The target is a bacterial CheY-like response regulator.

Target sequence: MASILVIDDDEALRLLLREMLEADGHRVHEAANGREGLALYRAQPTDLVITDILMPEQDGMEVILELTREFLDARVIAMTGASGEQNFLSVAKLFGARHILEKPFGADQIRRLVNYTLAH

Starting minibinder sequence: SPITKKIIRKIIELIAIMVRENRPNYSEENMETVERTLKEIKIVDDIDELEELLEEALNAVQN

A model of the two together, with the target as the first chain:
């Protein structure tokens, strides 16, 4: 069991992620934008953060950079769209994301990645 | 897409912030490259040109 913060402006995707993660016994916190997500993490750091990098209003890359600069132990998975560009992957890693989750994804994929990221 | 252009511009802005906060880790040449890309994103609106600017900024900070 781990605490997980999910940051995504897509309410349907957040609900899907919450259902998948809770089915595996994790505690899930949600944020609709990066500012809300940063505030929640600062108030109560979670074991893992999953954030969308394609949030035009609140930049998921900014979330990654600020979290990993302020909290050395922060574990961040960056979500990218189906047409993810190599440069976006490189930027997410440069800013400190541990791993990438490419959309679309299934429950088995997210389970494996979450377990791997929490162990490493 | 307009969303992709916004994201590229934001990423270059964030790279510049990172470089400015960690100046001892970067050469003068690389810092100048990043600052030039930051200036250029204000006037460029072509997606291919924006992607080239991003590649230049990334190259400057990853070596």
């Amino acid at each position: 069991m781990a605490s997980i913060l999910v940051i995504d402006d897509d309410e349907a995707l957040r609900l899907l992620l919450r259902e998948m993660l809770e089915a595996d016994g994790h505690r899930v916190h949600e944020a609709a934008n990066g500012r809300e997500g940063l505030a929640l993490y600062r108030a109560q750091p979670t074991d893992l953060v999953i954030t969308d990098i394609l949030m035009p209003e609140q930049d998921g890359m900014e979330v990654i950079l600020e979290l990993t600069r302020e909290f050395l132990d922060a574990r961040v998975i960056a979500m990218t769209g189906a047409s993810g560009e190599q440069n976006f992957l490189s930027v997410a890693k440069l800013f400190g994301a541990r791993h990438i989750l490419e959309k679309p994804f299934g429950a088995d994929q997210i389970r494996r990645l979450v377990n791997y990221t929490l162990a490493h | 897409s307009p969303i992709t252009k916004k994201i590229i511009r934001k990423i270059i802005e964030l790279i510049a912030i990172m470089v400015r906060e960690n100046r001892p880790n970067y050469s003068e040449e690389n810092m100048e490259t990043v600052e030039r890309t930051l200036k250029e994103i204000k006037i460029v609106d072509d997606i291919d040109e924006l992607e080239e600017l991003l590649e230049e900024a990334l190259n400057a900070v990853q070596n």

Every structure and outcome described here is a computational prediction, not a measurement.

The first mutant carries Ile7→Ser in helix 1 of the binder, where the isoleucine rests against the target's Leu54 and Phe88. It scores about level with the starting sequence, which remains the working design. Ser7 holds no steady contact, but binder Ser1 now touches target Leu54 and hydrogen-bonds to its backbone, while binder Ile3 reaches target Glu85. These gains may offset the lost packing.

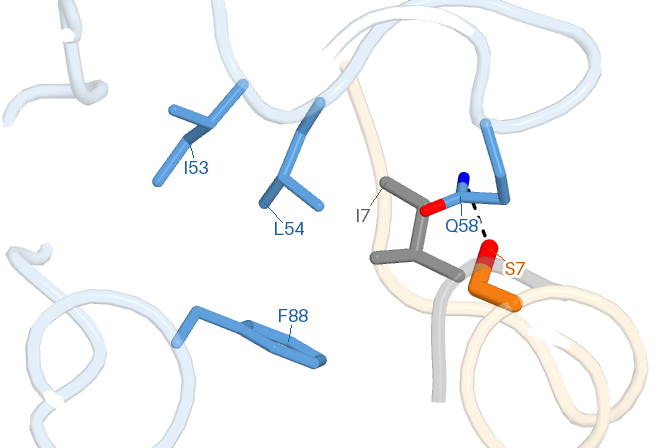
Ile7→Ser near target Leu54 and Phe88, with the old side chain gray, the new one orange and target residues blue. Each close-up shows one of several predicted models, with close polar atoms joined by dashes; the text goes by what most predictions agree on, which may be fewer bonds.

One turn along the helix, Ile11→Glu replaces a side chain that touches the target's Met61, Phe88 and Val91. The mutant ranks lower and is set aside. It cannot be placed reliably on the target, plausibly because burying a carboxylate among nonpolar groups strips away its water without supplying a partner.

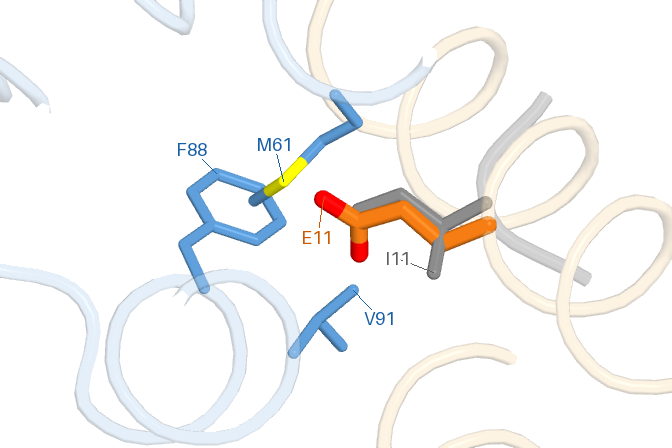
Ile11→Glu beside target Met61, Phe88 and Val91.

Ile11→Thr alters the same contact with target Met61, Phe88 and Val91. This mutant scores above the start and becomes the working design. Thr11 touches only Val91, and binder Leu58 gains a contact with target Ser90. Threonine is uncharged and keeps isoleucine's β-branch in a smaller volume, which may let the binder settle more comfortably.

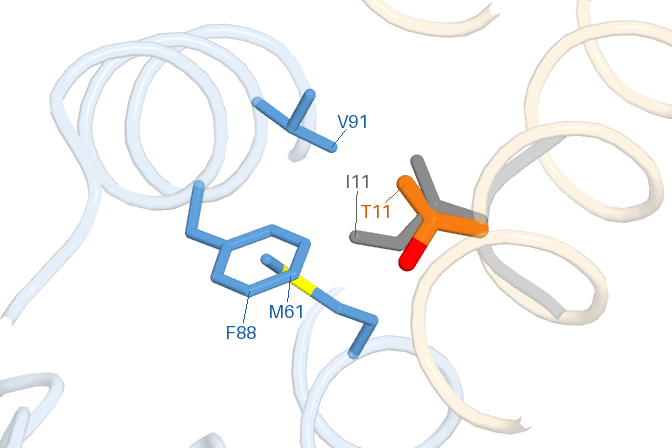
Ile11→Thr beside target Met61, Phe88 and Val91.

In binder helix 3, Leu54→Glu changes a residue lying against the target's Asn87 and Phe88. The result ranks far lower than the working design. No dependable arrangement of the complex emerges, and a charged group is probably a poor substitute for leucine against an aromatic ring.

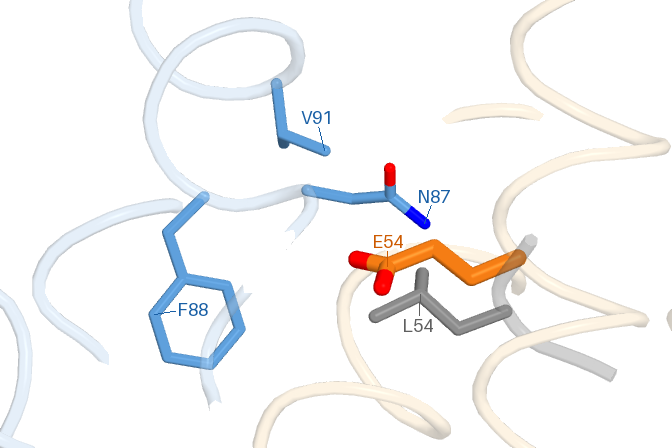
Binder Leu54→Glu with target Asn87, Phe88 and Val91.

Met18→Ala shortens a helix 1 side chain that reaches the target's Leu94 and Phe95. The mutant scores far below the working design, and its position on the target is uncertain. Alanine suits a helix well, so the likely cause is lost hydrophobic contact across a gap that a methyl group cannot span.

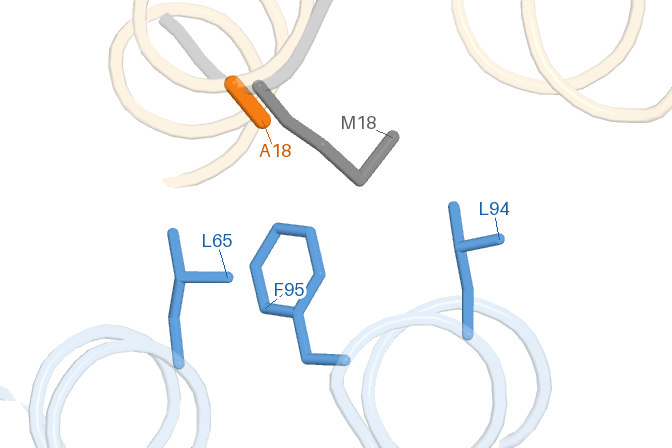
Met18→Ala facing target Leu65, Leu94 and Phe95.

Ile15→Trp puts an indole ring where helix 1 meets the target's Phe95. It ranks far lower, and isoleucine stays. The prediction settles on no clear binding geometry, which suggests that tryptophan, though hydrophobic, is too bulky and rigid for this space.

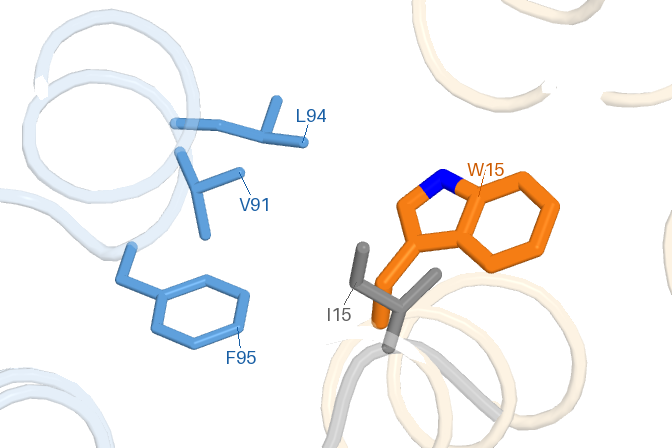
Ile15→Trp next to target Val91, Leu94 and Phe95.

Leu54→Val returns to the binder's helix 3 contact with target Asn87 and Phe88. This mutant scores far below the working design. Val54 only grazes Asn87 and no longer reaches Phe88. Nonpolar character alone therefore seems insufficient: the position appears to need leucine's length, and perhaps its greater preference for a helix.

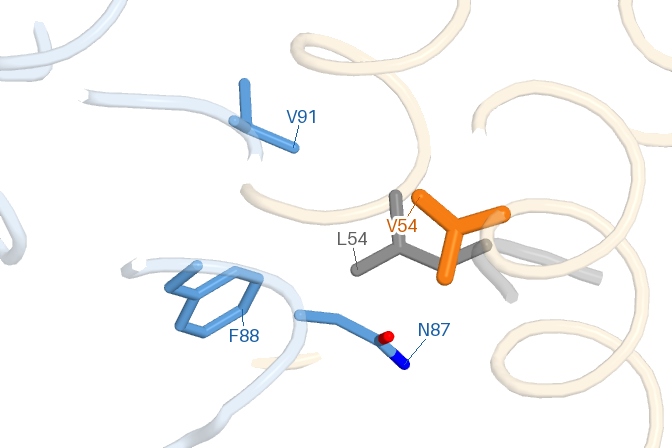
Binder Leu54→Val with target Asn87, Phe88 and Val91.

The binder's Leu14, in helix 1, nestles among target Met61, Glu62, Leu65 and Phe95. With Leu14→Lys, the design ranks far lower. Lys14 forms a salt bridge with Glu62 and still touches Phe95, but it loses Met61 and Leu65, and binder Lys6 parts from target Gln58. The new charge pair apparently cannot repay the lost hydrophobic packing.

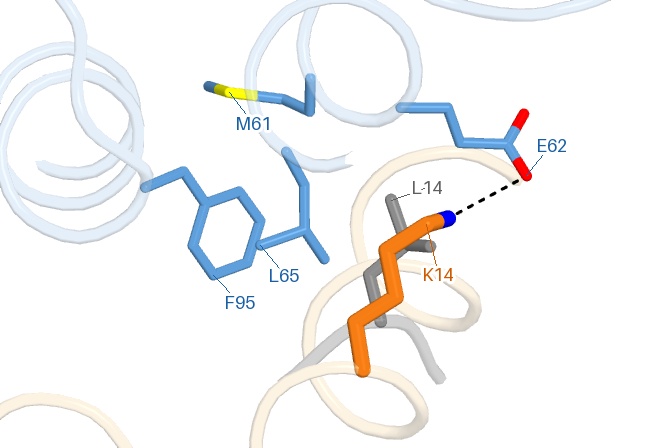
Leu14→Lys among target Met61, Glu62, Leu65 and Phe95.

Leu14→Ile offers an isomer of leucine to the same target residues, Met61, Glu62, Leu65 and Phe95. It scores far below the working design and yields no trustworthy placement. Since size and hydrophobicity hardly change, shape is the probable cause, with a branch nearer the backbone fitting this pocket poorly.

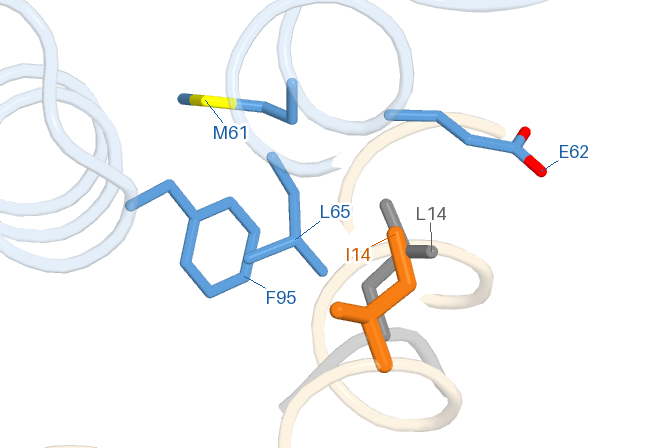
Leu14→Ile among target Met61, Glu62, Leu65 and Phe95.

Near the start of helix 1, Lys6→Arg exchanges a residue that leans on Gln58 in a target loop. The mutant ranks lower, so lysine is retained. Arg6 hydrogen-bonds to the backbone of target Pro56 in place of the Gln58 contact. An exposed hydrogen bond competes with water and may add little, though the contacts do not clearly explain the drop.

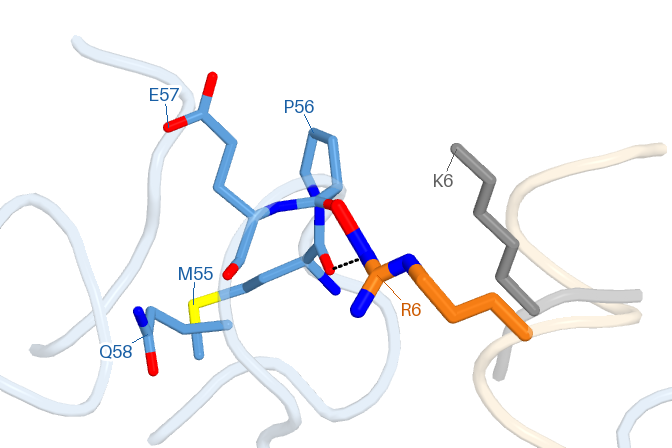
Lys6→Arg alongside target Met55, Pro56, Glu57 and Gln58.

Ile15→Leu moves the branch point of a binder side chain that touches target Phe95. The mutant scores on a par with the working design and is not adopted. Leu15 keeps the Phe95 contact, suggesting that this position is less particular about branching than position 14. Binder Glu51 also ceases to lie near the like-charged target Glu85, without evident benefit.

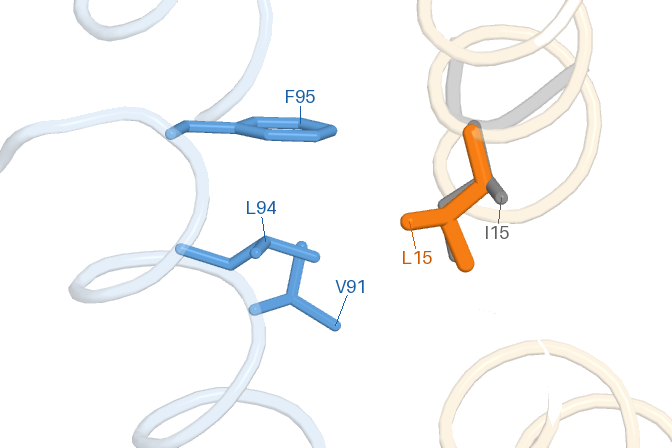
Ile15→Leu next to target Val91, Leu94 and Phe95.

Ile17→Gly removes a helix 1 side chain that merely brushes the target's Arg69. The ranking is essentially unchanged, and the working design keeps isoleucine. Gly17 makes no persistent contact, so this peripheral position probably contributes little to predicted binding.

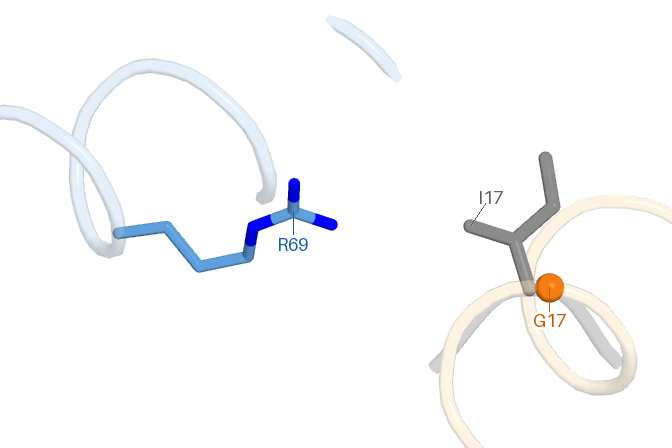
Ile17→Gly near target Arg69.

In helix 3, Leu58→Phe enlarges a residue that sits against the target's Asn87, Ser90 and Val91. It scores below the working design. The ring keeps Ser90 and Val91 but trades Asn87 for target Leu94, and binder Glu51 is again no longer near target Glu85. The extra bulk may shift helix 3 away from a better fit.

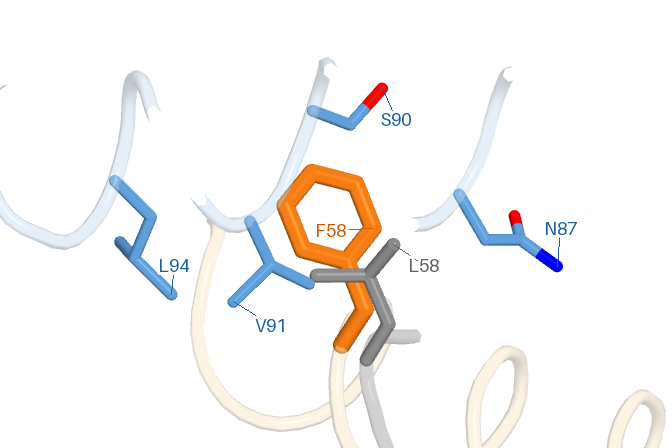
Leu58→Phe against target Asn87, Ser90, Val91 and Leu94.

Ile7→Glu places a charge at a binder position that, in the working design, touches target Leu54, Gln58 and Phe88. The mutant ranks about equally and is not carried forward. Glu7 retains Gln58 and Phe88, while binder Ile3 gains target Glu85 and Phe88. This site may be open enough for the carboxylate to stay hydrated.

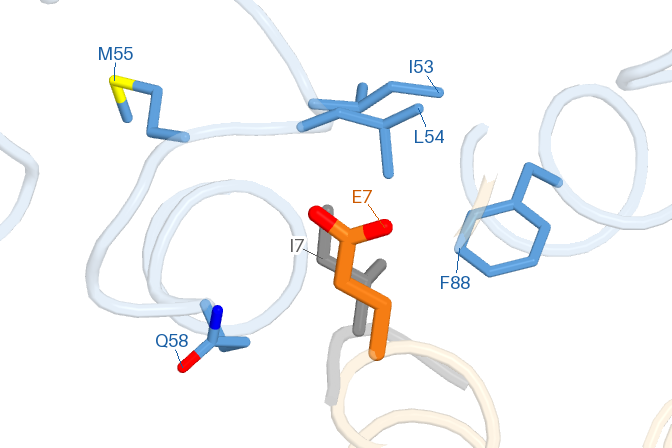
Ile7→Glu near target Leu54, Gln58 and Phe88.

Ile15→Glu makes the same exchange two turns along the helix, at the contact with target Phe95. Here the mutant ranks far lower, with no well-defined complex. Taken with the leucine and tryptophan results, this points to an enclosed site that needs a nonpolar side chain of moderate size.

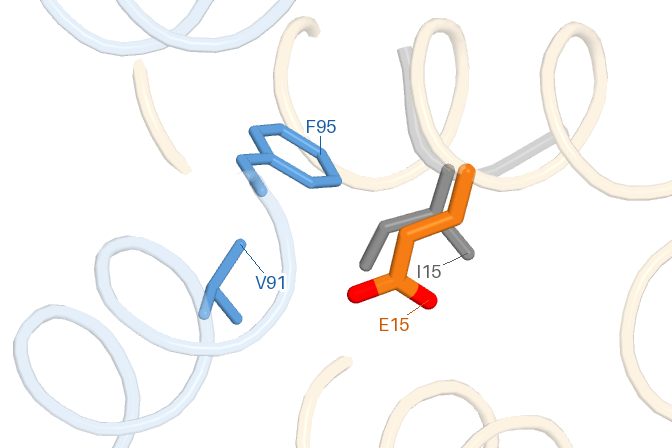
Ile15→Glu next to target Val91 and Phe95.

Ile7→Ser is next made in the presence of binder Thr11, replacing the isoleucine that touches target Leu54, Gln58 and Phe88. It scores above the working design and takes its place. Ser7 touches Phe88 and forms a backbone hydrogen bond with Gln58, and binder Ile3 settles against target Glu85 and Phe88. The same substitution is neutral alongside Ile11, so smaller residues at both positions may together let the binder's N-terminal end fit more closely.

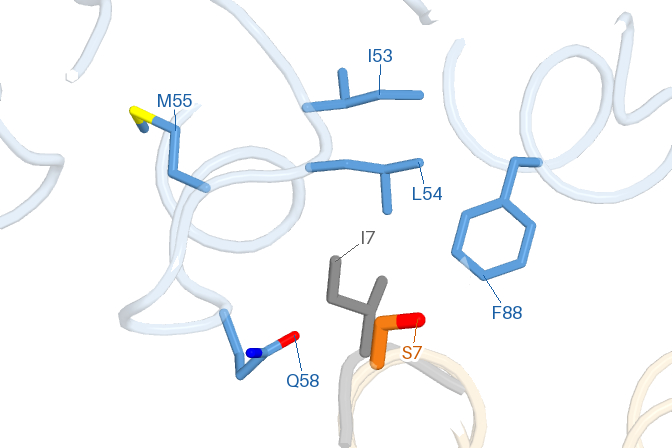
Ile7→Ser near target Leu54, Met55, Gln58 and Phe88.

Ile15→Met brings a flexible, unbranched chain to the binder's contact with target Phe95. It scores about the same as the working design, which keeps Ile15. Met15 touches target Val91 as well as Phe95, and binder Glu21 now packs against target Arg69. Methionine seems to be another acceptable nonpolar filling, although the added contacts bring no clear advantage.

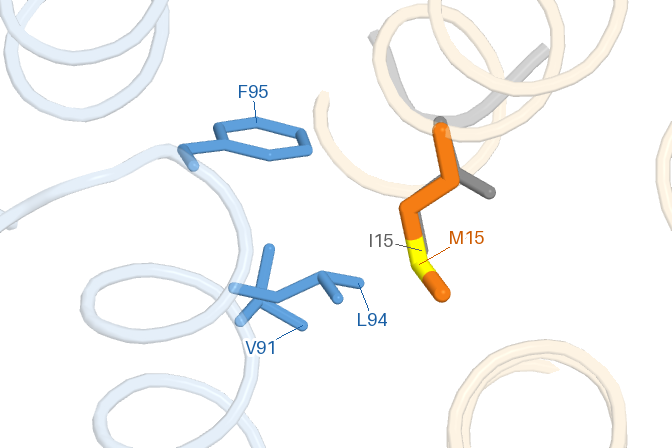
Ile15→Met next to target Val91, Leu94 and Phe95.

Leu14→Ala trims the binder residue surrounded by target Met61, Glu62, Leu65 and Phe95. The mutant ranks far lower. Ala14 reaches only Phe95, presumably leaving much of the pocket empty. Together with the lysine and isoleucine mutants, this implies that leucine's volume, shape and lack of charge all matter.

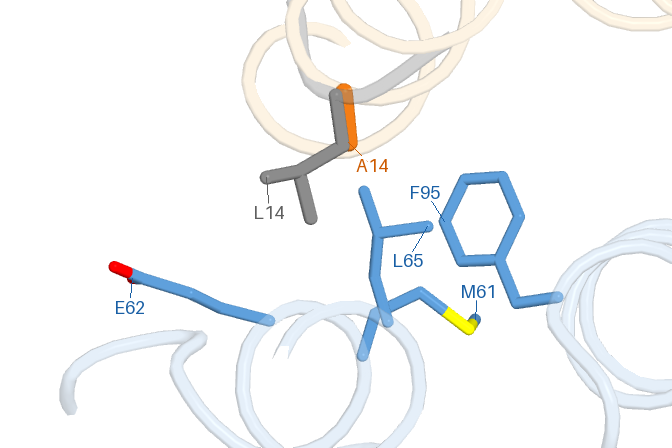
Leu14→Ala among target Met61, Glu62, Leu65 and Phe95.

Near the end of binder helix 3, Val61→Ala shrinks a side chain in contact with the target's Leu94. This mutant ranks higher, and the substitution is kept. Ala61 only skims Leu94, so added contact does not explain the gain. Alanine may stabilize the helix or relieve crowding at the edge of the interface.

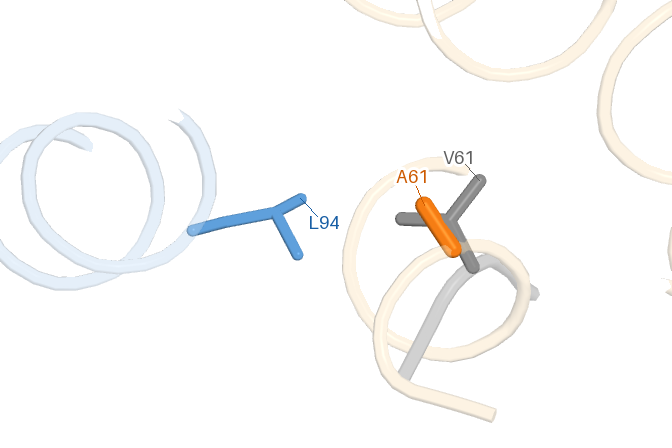
Val61→Ala beside target Leu94.

The best design overall combines Ile7→Ser, Ile11→Thr and Val61→Ala. It scores far above the start, and its interface is predicted with confidence.

Final sequence: SPITKKSIRKTIELIAIMVRENRPNYSEENMETVERTLKEIKIVDDIDELEELLEEALNAAQN

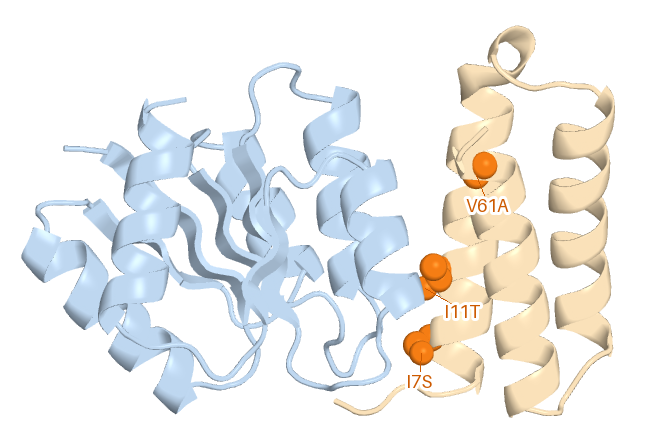
The whole final complex, with the target pale blue, the binder pale orange and the side chains that differ from the start as orange spheres.

The predictions favor a binder that covers the target's nonpolar surface with closely fitted, medium-sized hydrophobic side chains. On helix 1, Leu14 fills the pocket formed by target Met61, Glu62, Leu65 and Phe95, and Met18 reaches across target Leu65, Leu94 and Phe95. Position 15 accepts isoleucine, leucine or methionine against target Phe95. On helix 3, leucine is preferred both at position 54, against target Asn87 and Phe88, and at position 58, against target Asn87, Ser90 and Val91.

Around this core, smaller binder residues are favored: threonine at 11, serine at 7 when Thr11 is present, and alanine at 61. Lysine ranks higher than arginine at position 6, while position 17 appears to matter little. Binder Lys10 and Glu21 form modelled salt bridges with target Glu62 and Arg69, respectively, although no mutant tests their worth. The predictions argue against charge at binder positions 11, 14, 15 and 54, aromatic bulk at 15 and 58, shortened side chains at 14, 18 and 54, and even the change from leucine to isoleucine at 14.